# Fitting a nanobody to a surface of mixed charge

A surface that mixes acidic, basic and nonpolar groups poses a problem of placement: a binder must cover the greasy patches while finding a partner for each charge that it removes from water. The target here, a peptidase M48 domain-containing protein from Paenibacillus, presented such a surface.

Target sequence: MNRTIAKQIFGELVARTGSLVTVSIRGRFPGGRNVGGKYSMNDHCITMYLDEIKKQCLNIFGSLERYEEVLGIVFAHELGHSADIHLAALSDRYDMCEDELERKKIALLIEENAWHYAEEILTEADQSVLQTMIYVSLQSYREAIAQDIA

Starting nanobody sequence: DVQLVESGGGLVQAGGSLRVSCAASGRTFSIFVMGWFRQAPGKEREFVAAIKWRTGRTYYADSVKGRFTISRDSAKNTVYLQMNSLKPEDTAVYYCAADNSIYYLPDPNMDGAEYWGQGTQVTVSS

A model of the two together, with the target as the first chain:
């Protein structure tokens, strides 16, 4: 695992945005899910799981050729959560809501907000790569809502 | 960092009740969610219950729903697991877990929890 390149990519985005997040870099997510990154609201910290991101890159693009682009895209998404001034309120609304369709819509909104931010800060990103990542990320959220409406 | 200490385990007869506790200390302001896992001999550790710290929203594994209740005392930084209608298959070491930020939707499974206690033994005899 090459953490030096990852640190450079993340550091550039932090500098570009003026963010005050702290960044933690790890290999594997300790649970059983394929989690590339997470934002910890109370600590204002982003944790990146480089081995999981490699798996995502292989699964989506068939090789690691796009790995550095994917690193930046996943990190920009987590920066989006860190910059979302509505995140705490949306999370509380999700927890307090009893309507499952509304809960699914709130979950989608949280992820869409993070991706909109990522799109704004990744001005030079390959749009094919970026839009593929967004589509894959949001697919299950949108399918869950569509099933309830149908 | 956060330290978690479980207490309240023991031996109880089938159909009985037991309450286990987990006290958090250290940087407890960072806790977003706390919960319980259990591990029987020769089996993988499994999720039991979780509680979101700020909202109090609770989550349960299907195998314990209706029998177990998780609750919290925010002033004491303590989470409780009230276990009723206990069965021999509930016999396990019960582990407390905490994580500093989980906003995962849908329900948290805490599989990536950063902080763990040493566990407390619960034994249910027939």
């Amino acid at each position: 695992m090459n953490r030096t390149i990852a640190k450079q990519i993340f550091g550039e985005l932090v500098a570009r945005t003026g963010s005050l997040v702290t960044v933690s870099i790890r290999g594997r997510f300790p649970g059983g899910r394929n989690v590339g990154g997470k934002y910890s609201m109370n600590d204002h910290c982003i944790t990146m799981y480089l081995d999981e991101i490699k798996k995502q890159c292989l699964n989506i693009f068939g090789s690691l050729e796009r790995y550095e682009e994917v690193l930046g895209i996943v990190f920009a998404h987590e920066l989006g959560h860190s910059a979302d001034i509505h995140l705490a309120a949306l999370s509380d609304r999700y927890d307090m809501c009893e309507d499952e369709l509304e809960r699914k819509k709130i979950a989608l909104l949280i992820e869409e907000n993070a991706w909109h931010y990522a799109e704004e800060i990744l001005t030079e990103a390959d749009q094919s790569v970026l839009q593929t990542m967004i589509y894959v990320s949001l697919q299950s959220y949108r399918e869950a809502i569509a099933q309830d409406i149908a | 960092d956060v330290q978690l200490v479980e207490s309240g385990g023991g031996l109880v007869q089938a159909g009985g009740s037991l309450r286990v506790s987990c006290a958090a200390s250290g940087r407890t302001f960072s806790i977003f969610v706390m919960g319980w896992f259990r591990q029987a001999p020769g089996k993988e550790r499994e999720f039991v219950a979780a509680i979101k710290w700020r909202t109090g929203r609770t989550y349960y594994a299907d195998s314990v729903k209706g029998r177990f209740t998780i609750s919290r005392d925010s002033a004491k930084n303590t989470v409780y697991l009230q276990m009723n209608s206990l069965k021999p298959e509930d016999t396990a070491v019960y582990y407390c877990a905490a994580d500093n930020s989980i906003y995962y939707l849908p329900d948290p499974n805490m599989d990536g929890a950063e902080y763990w206690g040493q566990g407390t033994q619960v034994t249910v005899s027939s």

All structures and outcomes were obtained computationally, by modelling and scoring the interface, and none was measured by experiment. Numbering is sequential along each chain, and residues belong to the binder unless assigned to the target.

Initially, CDR1 lay against target M41 and N42, CDR2 met target D92 and D95, and CDR3 paired with target R26, R33 and K38. Each variant was made from the working design, the best sequence found up to that point.

## CDR3 and CDR2 at the charged patches

Y103R+Y104W replaced two CDR3 tyrosines, the first grazing target Y39 and the second target F29, R33 and K38. The variant ranked lower than the starting design. The arginine lay against target K38 and near target R33, which lost its salt bridge to binder D111, suggesting repulsion between positive charges.

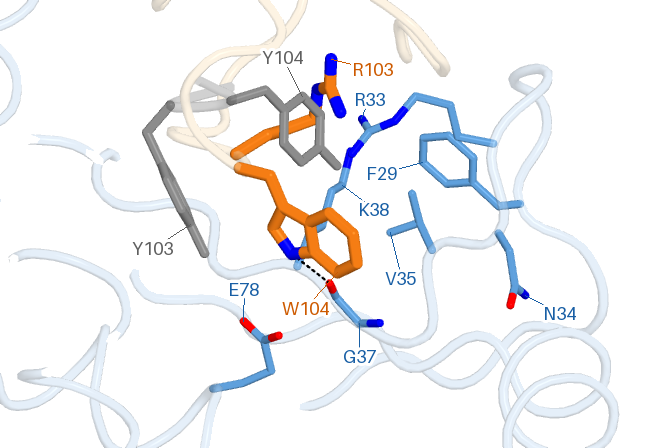
Y103R+Y104W is shown near target F29, R33 and K38, with old side chains gray, new ones orange and target residues blue. These views use one predicted model apiece and draw its polar contacts as dashes; the text follows the consensus of the predictions, so the two can differ.

In T55K+G112N, the original CDR2 threonine rested on target D92, D95 and M96 and hydrogen-bonded to D95, while the CDR3 glycine skimmed target F29, P30, G31 and K38. Predicted binding was far worse. No reliable pose emerged, so crowding by either longer side chain remained conjecture.

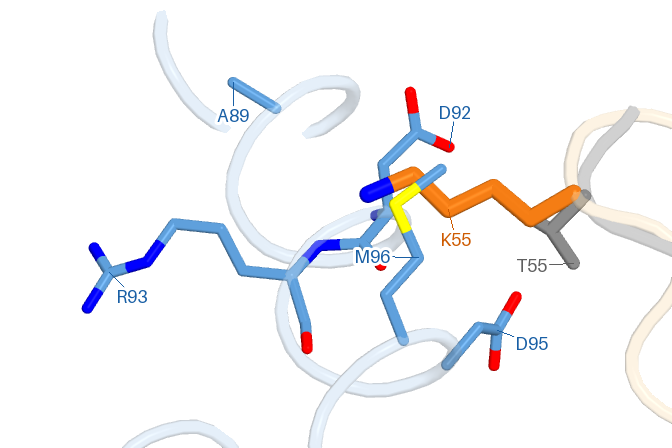
T55K is laid onto the earlier pose beside target D92, D95 and M96.

S101Y+Y103W altered a serine hydrogen-bonded to the backbone of target Y39 and a tyrosine that brushed the same residue. The modelled interaction weakened. Y101 leaned on target K38 and W103 scarcely reached target Y141, probably poor compensation for the serine's bond and for the D111 salt bridge, which also disappeared.

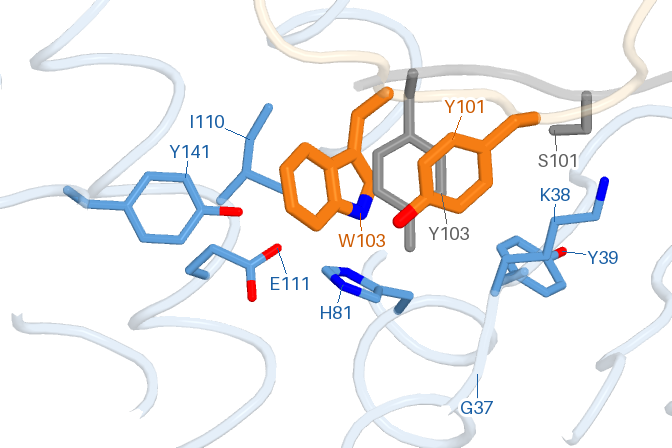
S101Y+Y103W appears with target K38, Y39 and Y141.

D99S+L105I changed the CDR3 aspartate paired with target K38 and the leucine resting on target Y94. This variant was far inferior by the score and could not be placed confidently. Losing the charge pair or moving the side-chain branch might each have been responsible.

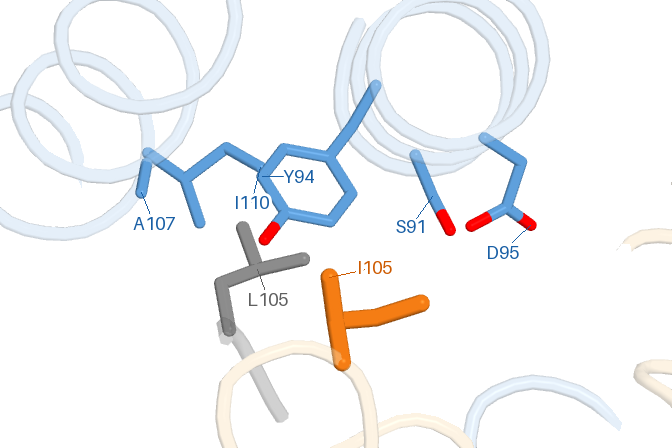
L105I is superimposed on the earlier pose near target Y94, A107 and I110.

R57D+L105M changed that leucine again, along with a CDR2 arginine that bonded to the backbone of target D95 and C97 despite lying near target R103. The variant was expected to be a much weaker binder. The pose was uncertain, but an aspartate side chain cannot donate arginine's hydrogen bonds and might be repelled by this acidic patch.

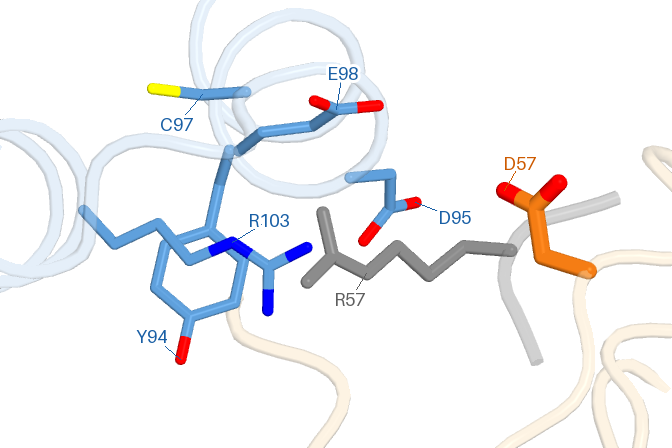
R57D is shown with target D95, C97, E98 and R103.

## The helical face and flanking loops

P106M replaced a CDR3 proline that only just reached target Y94. The variant ranked higher and became the working design. Methionine settled against target Y94 and A107, its flexible chain apparently covering nonpolar surface beyond proline's reach. Elsewhere, R57 gained a salt bridge to target E98.

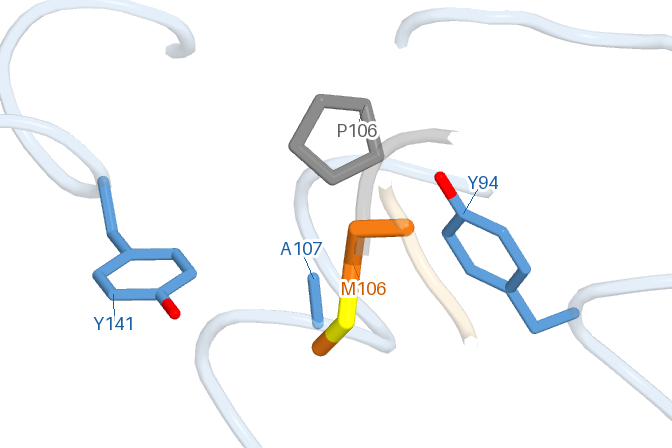
P106M appears beside target Y94, A107 and Y141.

F29S+M110L changed a CDR1 phenylalanine whose backbone bonded to target N42 and a CDR3 methionine with no consistent partner. The pair was predicted to bind better and was carried forward. S29 kept the backbone bond, L110 grazed target R33, and I102 gained packing against target Y39. These contacts did not clearly explain the improvement.

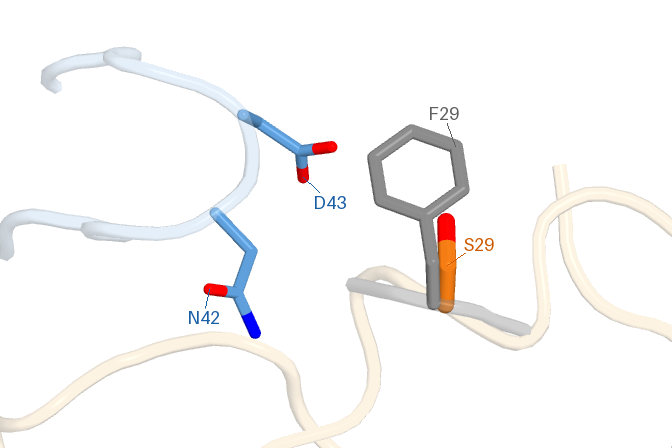
Binder substitution F29S is shown near target N42 and D43.

T55N+R57K exchanged the threonine on target D92 and D95 and the arginine linking target D95, C97 and E98. Modelled binding became much weaker. Both new residues still met target D95, but the threonine's packing and the arginine's hydrogen bonds and salt bridge were gone. Preserving polarity and charge was apparently insufficient without the original shapes.

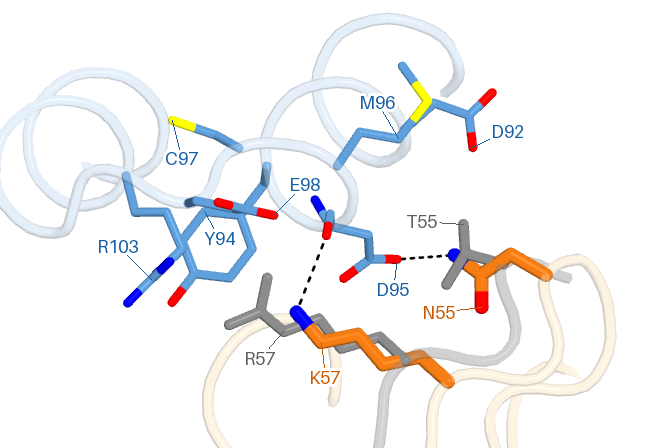
T55N+R57K faces target D92, D95, C97 and E98.

G112A added a methyl group where glycine skimmed target K38 and the target loop from F29 to G31. It ranked far lower. Alanine pressed on target F29 and P30, while backbone bonds from N100 to target S40 and from N109 to target R33 vanished. Even this little bulk may have displaced CDR3.

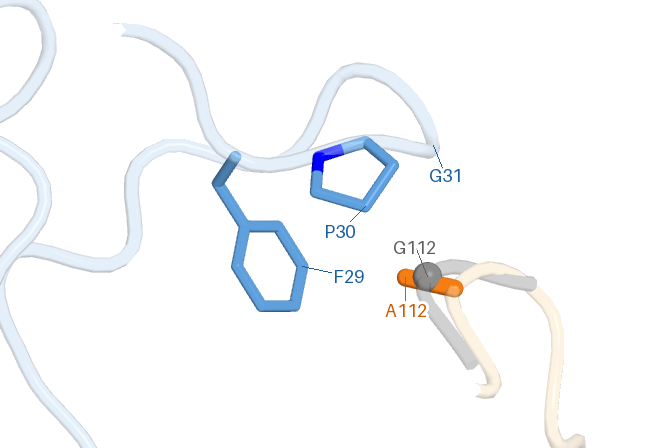
G112A is drawn against target F29, P30 and G31.

## The target strand and its adjoining turn

F32Y+N100D replaced a CDR1 phenylalanine lying on target M41 and a CDR3 asparagine bonded to target S40 and D43. The result was superior by the score and became the working design. Y32 kept its packing and added a hydrogen bond to target S91. D100 bonded to the target backbone from M41 to D43, as suits a carboxylate facing amide groups. Either gain could have outweighed its closeness to the negative target D43.

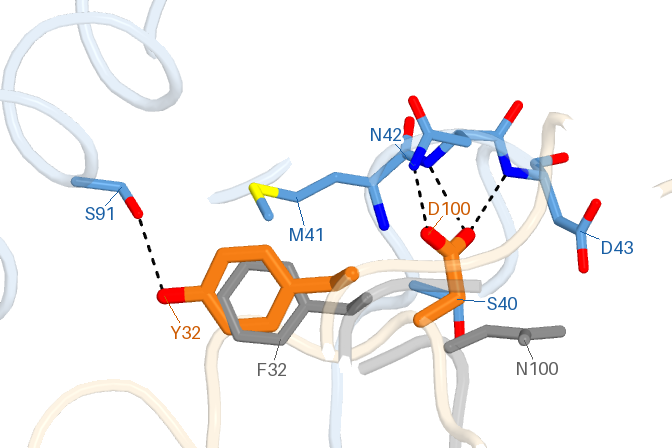
F32Y+N100D appears with target S40, M41, N42, D43 and S91.

I102H changed a CDR3 isoleucine nestled among target M41, H81 and L87, its backbone paired with target Y39. The variant was expected to bind far more weakly. Histidine kept the three packing partners and bonded to target H81, but Y32 lost its bond to target S91. A polar ring probably suited this largely nonpolar pocket poorly.

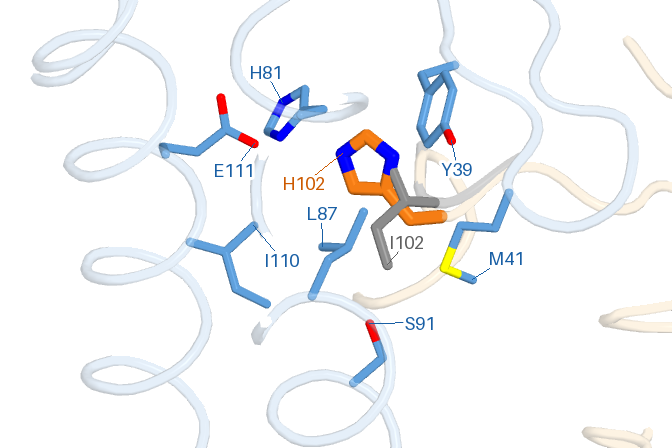
I102H is shown among target Y39, M41, H81 and L87.

## The basic loop and the CDR1 edge

N109G+D111N altered two partners of target R33, one bound through its backbone and the other by a salt bridge. The ranking fell sharply. G109 made no lasting contact and N111 merely brushed the arginine. Lost charge and a looser loop were both plausible causes.

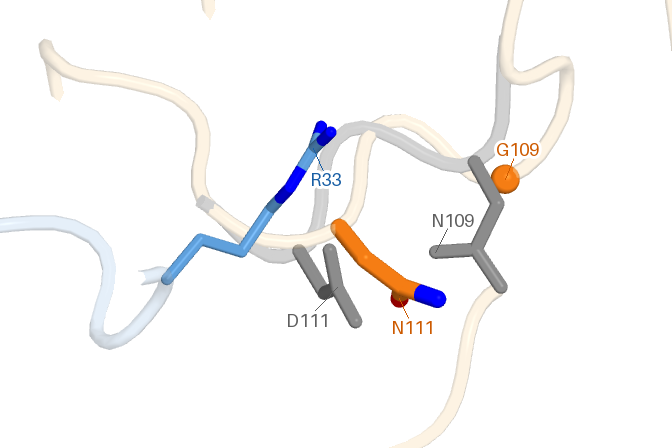
N109G+D111N appears beside target R33, with the old binder laid onto the new pose.

G112S put a small polar side chain on the glycine beside target F29, P30 and G31. The modelled interaction was far weaker. Serine lay against target F29 and R33, while D100 lost its bonds to the backbone of target M41. As with alanine, new local contact seemed to disturb the fit elsewhere.

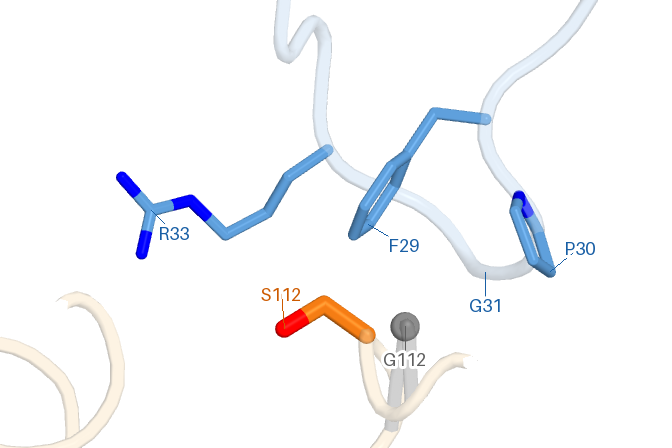
G112S is shown near target F29, P30 and R33, with the old binder superimposed on the new pose.

S30N+D107R replaced a CDR1 serine hydrogen-bonded to target D43 and a CDR3 aspartate paired with target R33. It was predicted to bind much worse. N30 retained the hydrogen bond, whereas R107 set a positive charge beside target R33, making the charge reversal the likelier cause.

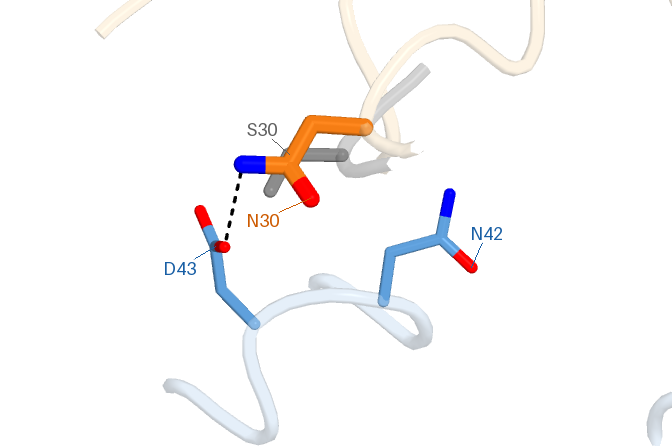
S30N is drawn with target N42 and D43.

Y32E+Y104N removed one ring that engaged target M41 and S91 and another that grazed target F29 and R33. The variant ranked far below the working design. E32 bonded to target N42 instead, N104 remained peripheral, and D100 lost its bonds to target M41. Uncovering that methionine may have contributed.

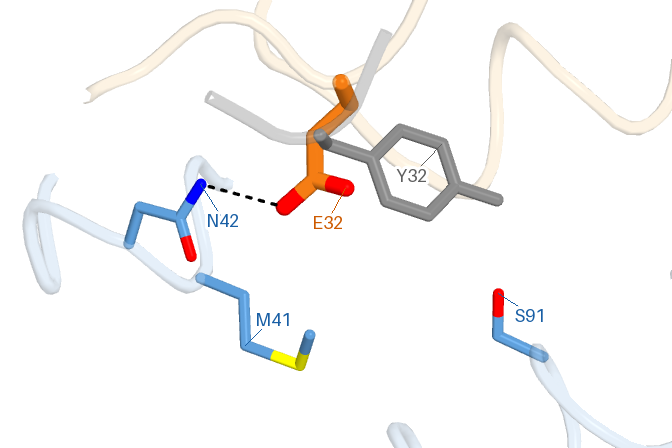
Y32E appears near target M41, N42 and S91.

S30D changed only the serine bonded to target D43. A weaker binder was predicted. Aspartate still touched that residue, but the hydrogen bond gave way to two neighboring negative charges, which presumably repelled each other.

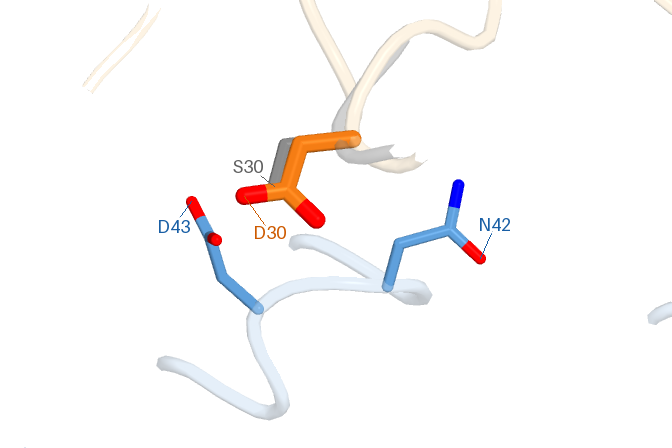
S30D is shown beside target N42 and D43.

## Polar and nonpolar sides of the helical face

R54N+M106L replaced the CDR2 arginine paired with target D92 and the methionine covering target Y94, A107 and Y141. By the score, it was far inferior. N54 had no stable partner, L106 made only a backbone hydrogen bond to target Y94, and T55 lost its bond to target D95. Both replacements may have lacked the necessary reach.

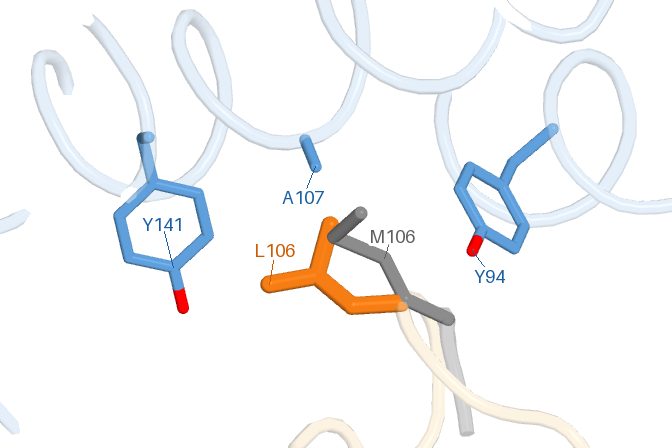
M106L appears with target Y94, A107 and Y141.

## The interface as a whole

The best design carried F29S+F32Y+N100D+P106M+M110L. It ranked far above the start, and its interface was predicted with confidence.

Final sequence: DVQLVESGGGLVQAGGSLRVSCAASGRTSSIYVMGWFRQAPGKEREFVAAIKWRTGRTYYADSVKGRFTISRDSAKNTVYLQMNSLKPEDTAVYYCAADDSIYYLMDPNLDGAEYWGQGTQVTVSS

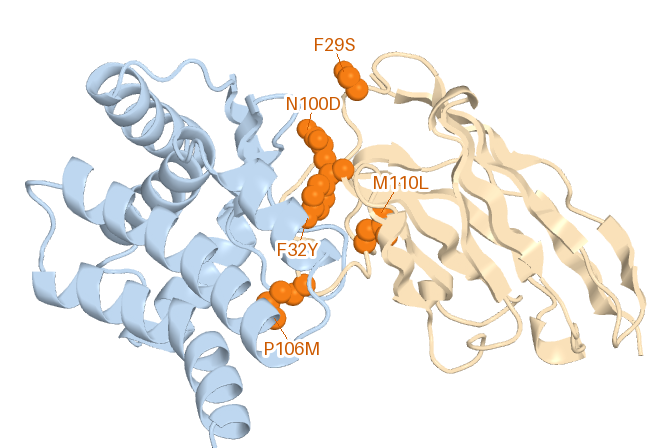
The final complex shows the target in pale blue and the binder in pale orange, with side chains changed from the start as orange spheres.

The predictions favored a binder whose charges complemented each patch. In CDR2, K52, R54, T55 and R57 served target D92, D95 and E98. In CDR3, acidic D99, D107, D111 and E114 met target K38, R33 and R26. Nonpolar I102, L105 and M106 covered the target helices, with methionine at 106 the only gain isolated by a single substitution. Aromatic Y32 and backbone-binding D100 were favored as a pair around target M41, as were S29 and L110 at the edges for less evident reasons.

The predictions argued against any of the tested side chains in place of G112, histidine at 102 and an acid at 30. Paired substitutions also suggested avoiding positive charge near target R33, shorter replacements for the CDR2 arginines, and loss of the ring at 32.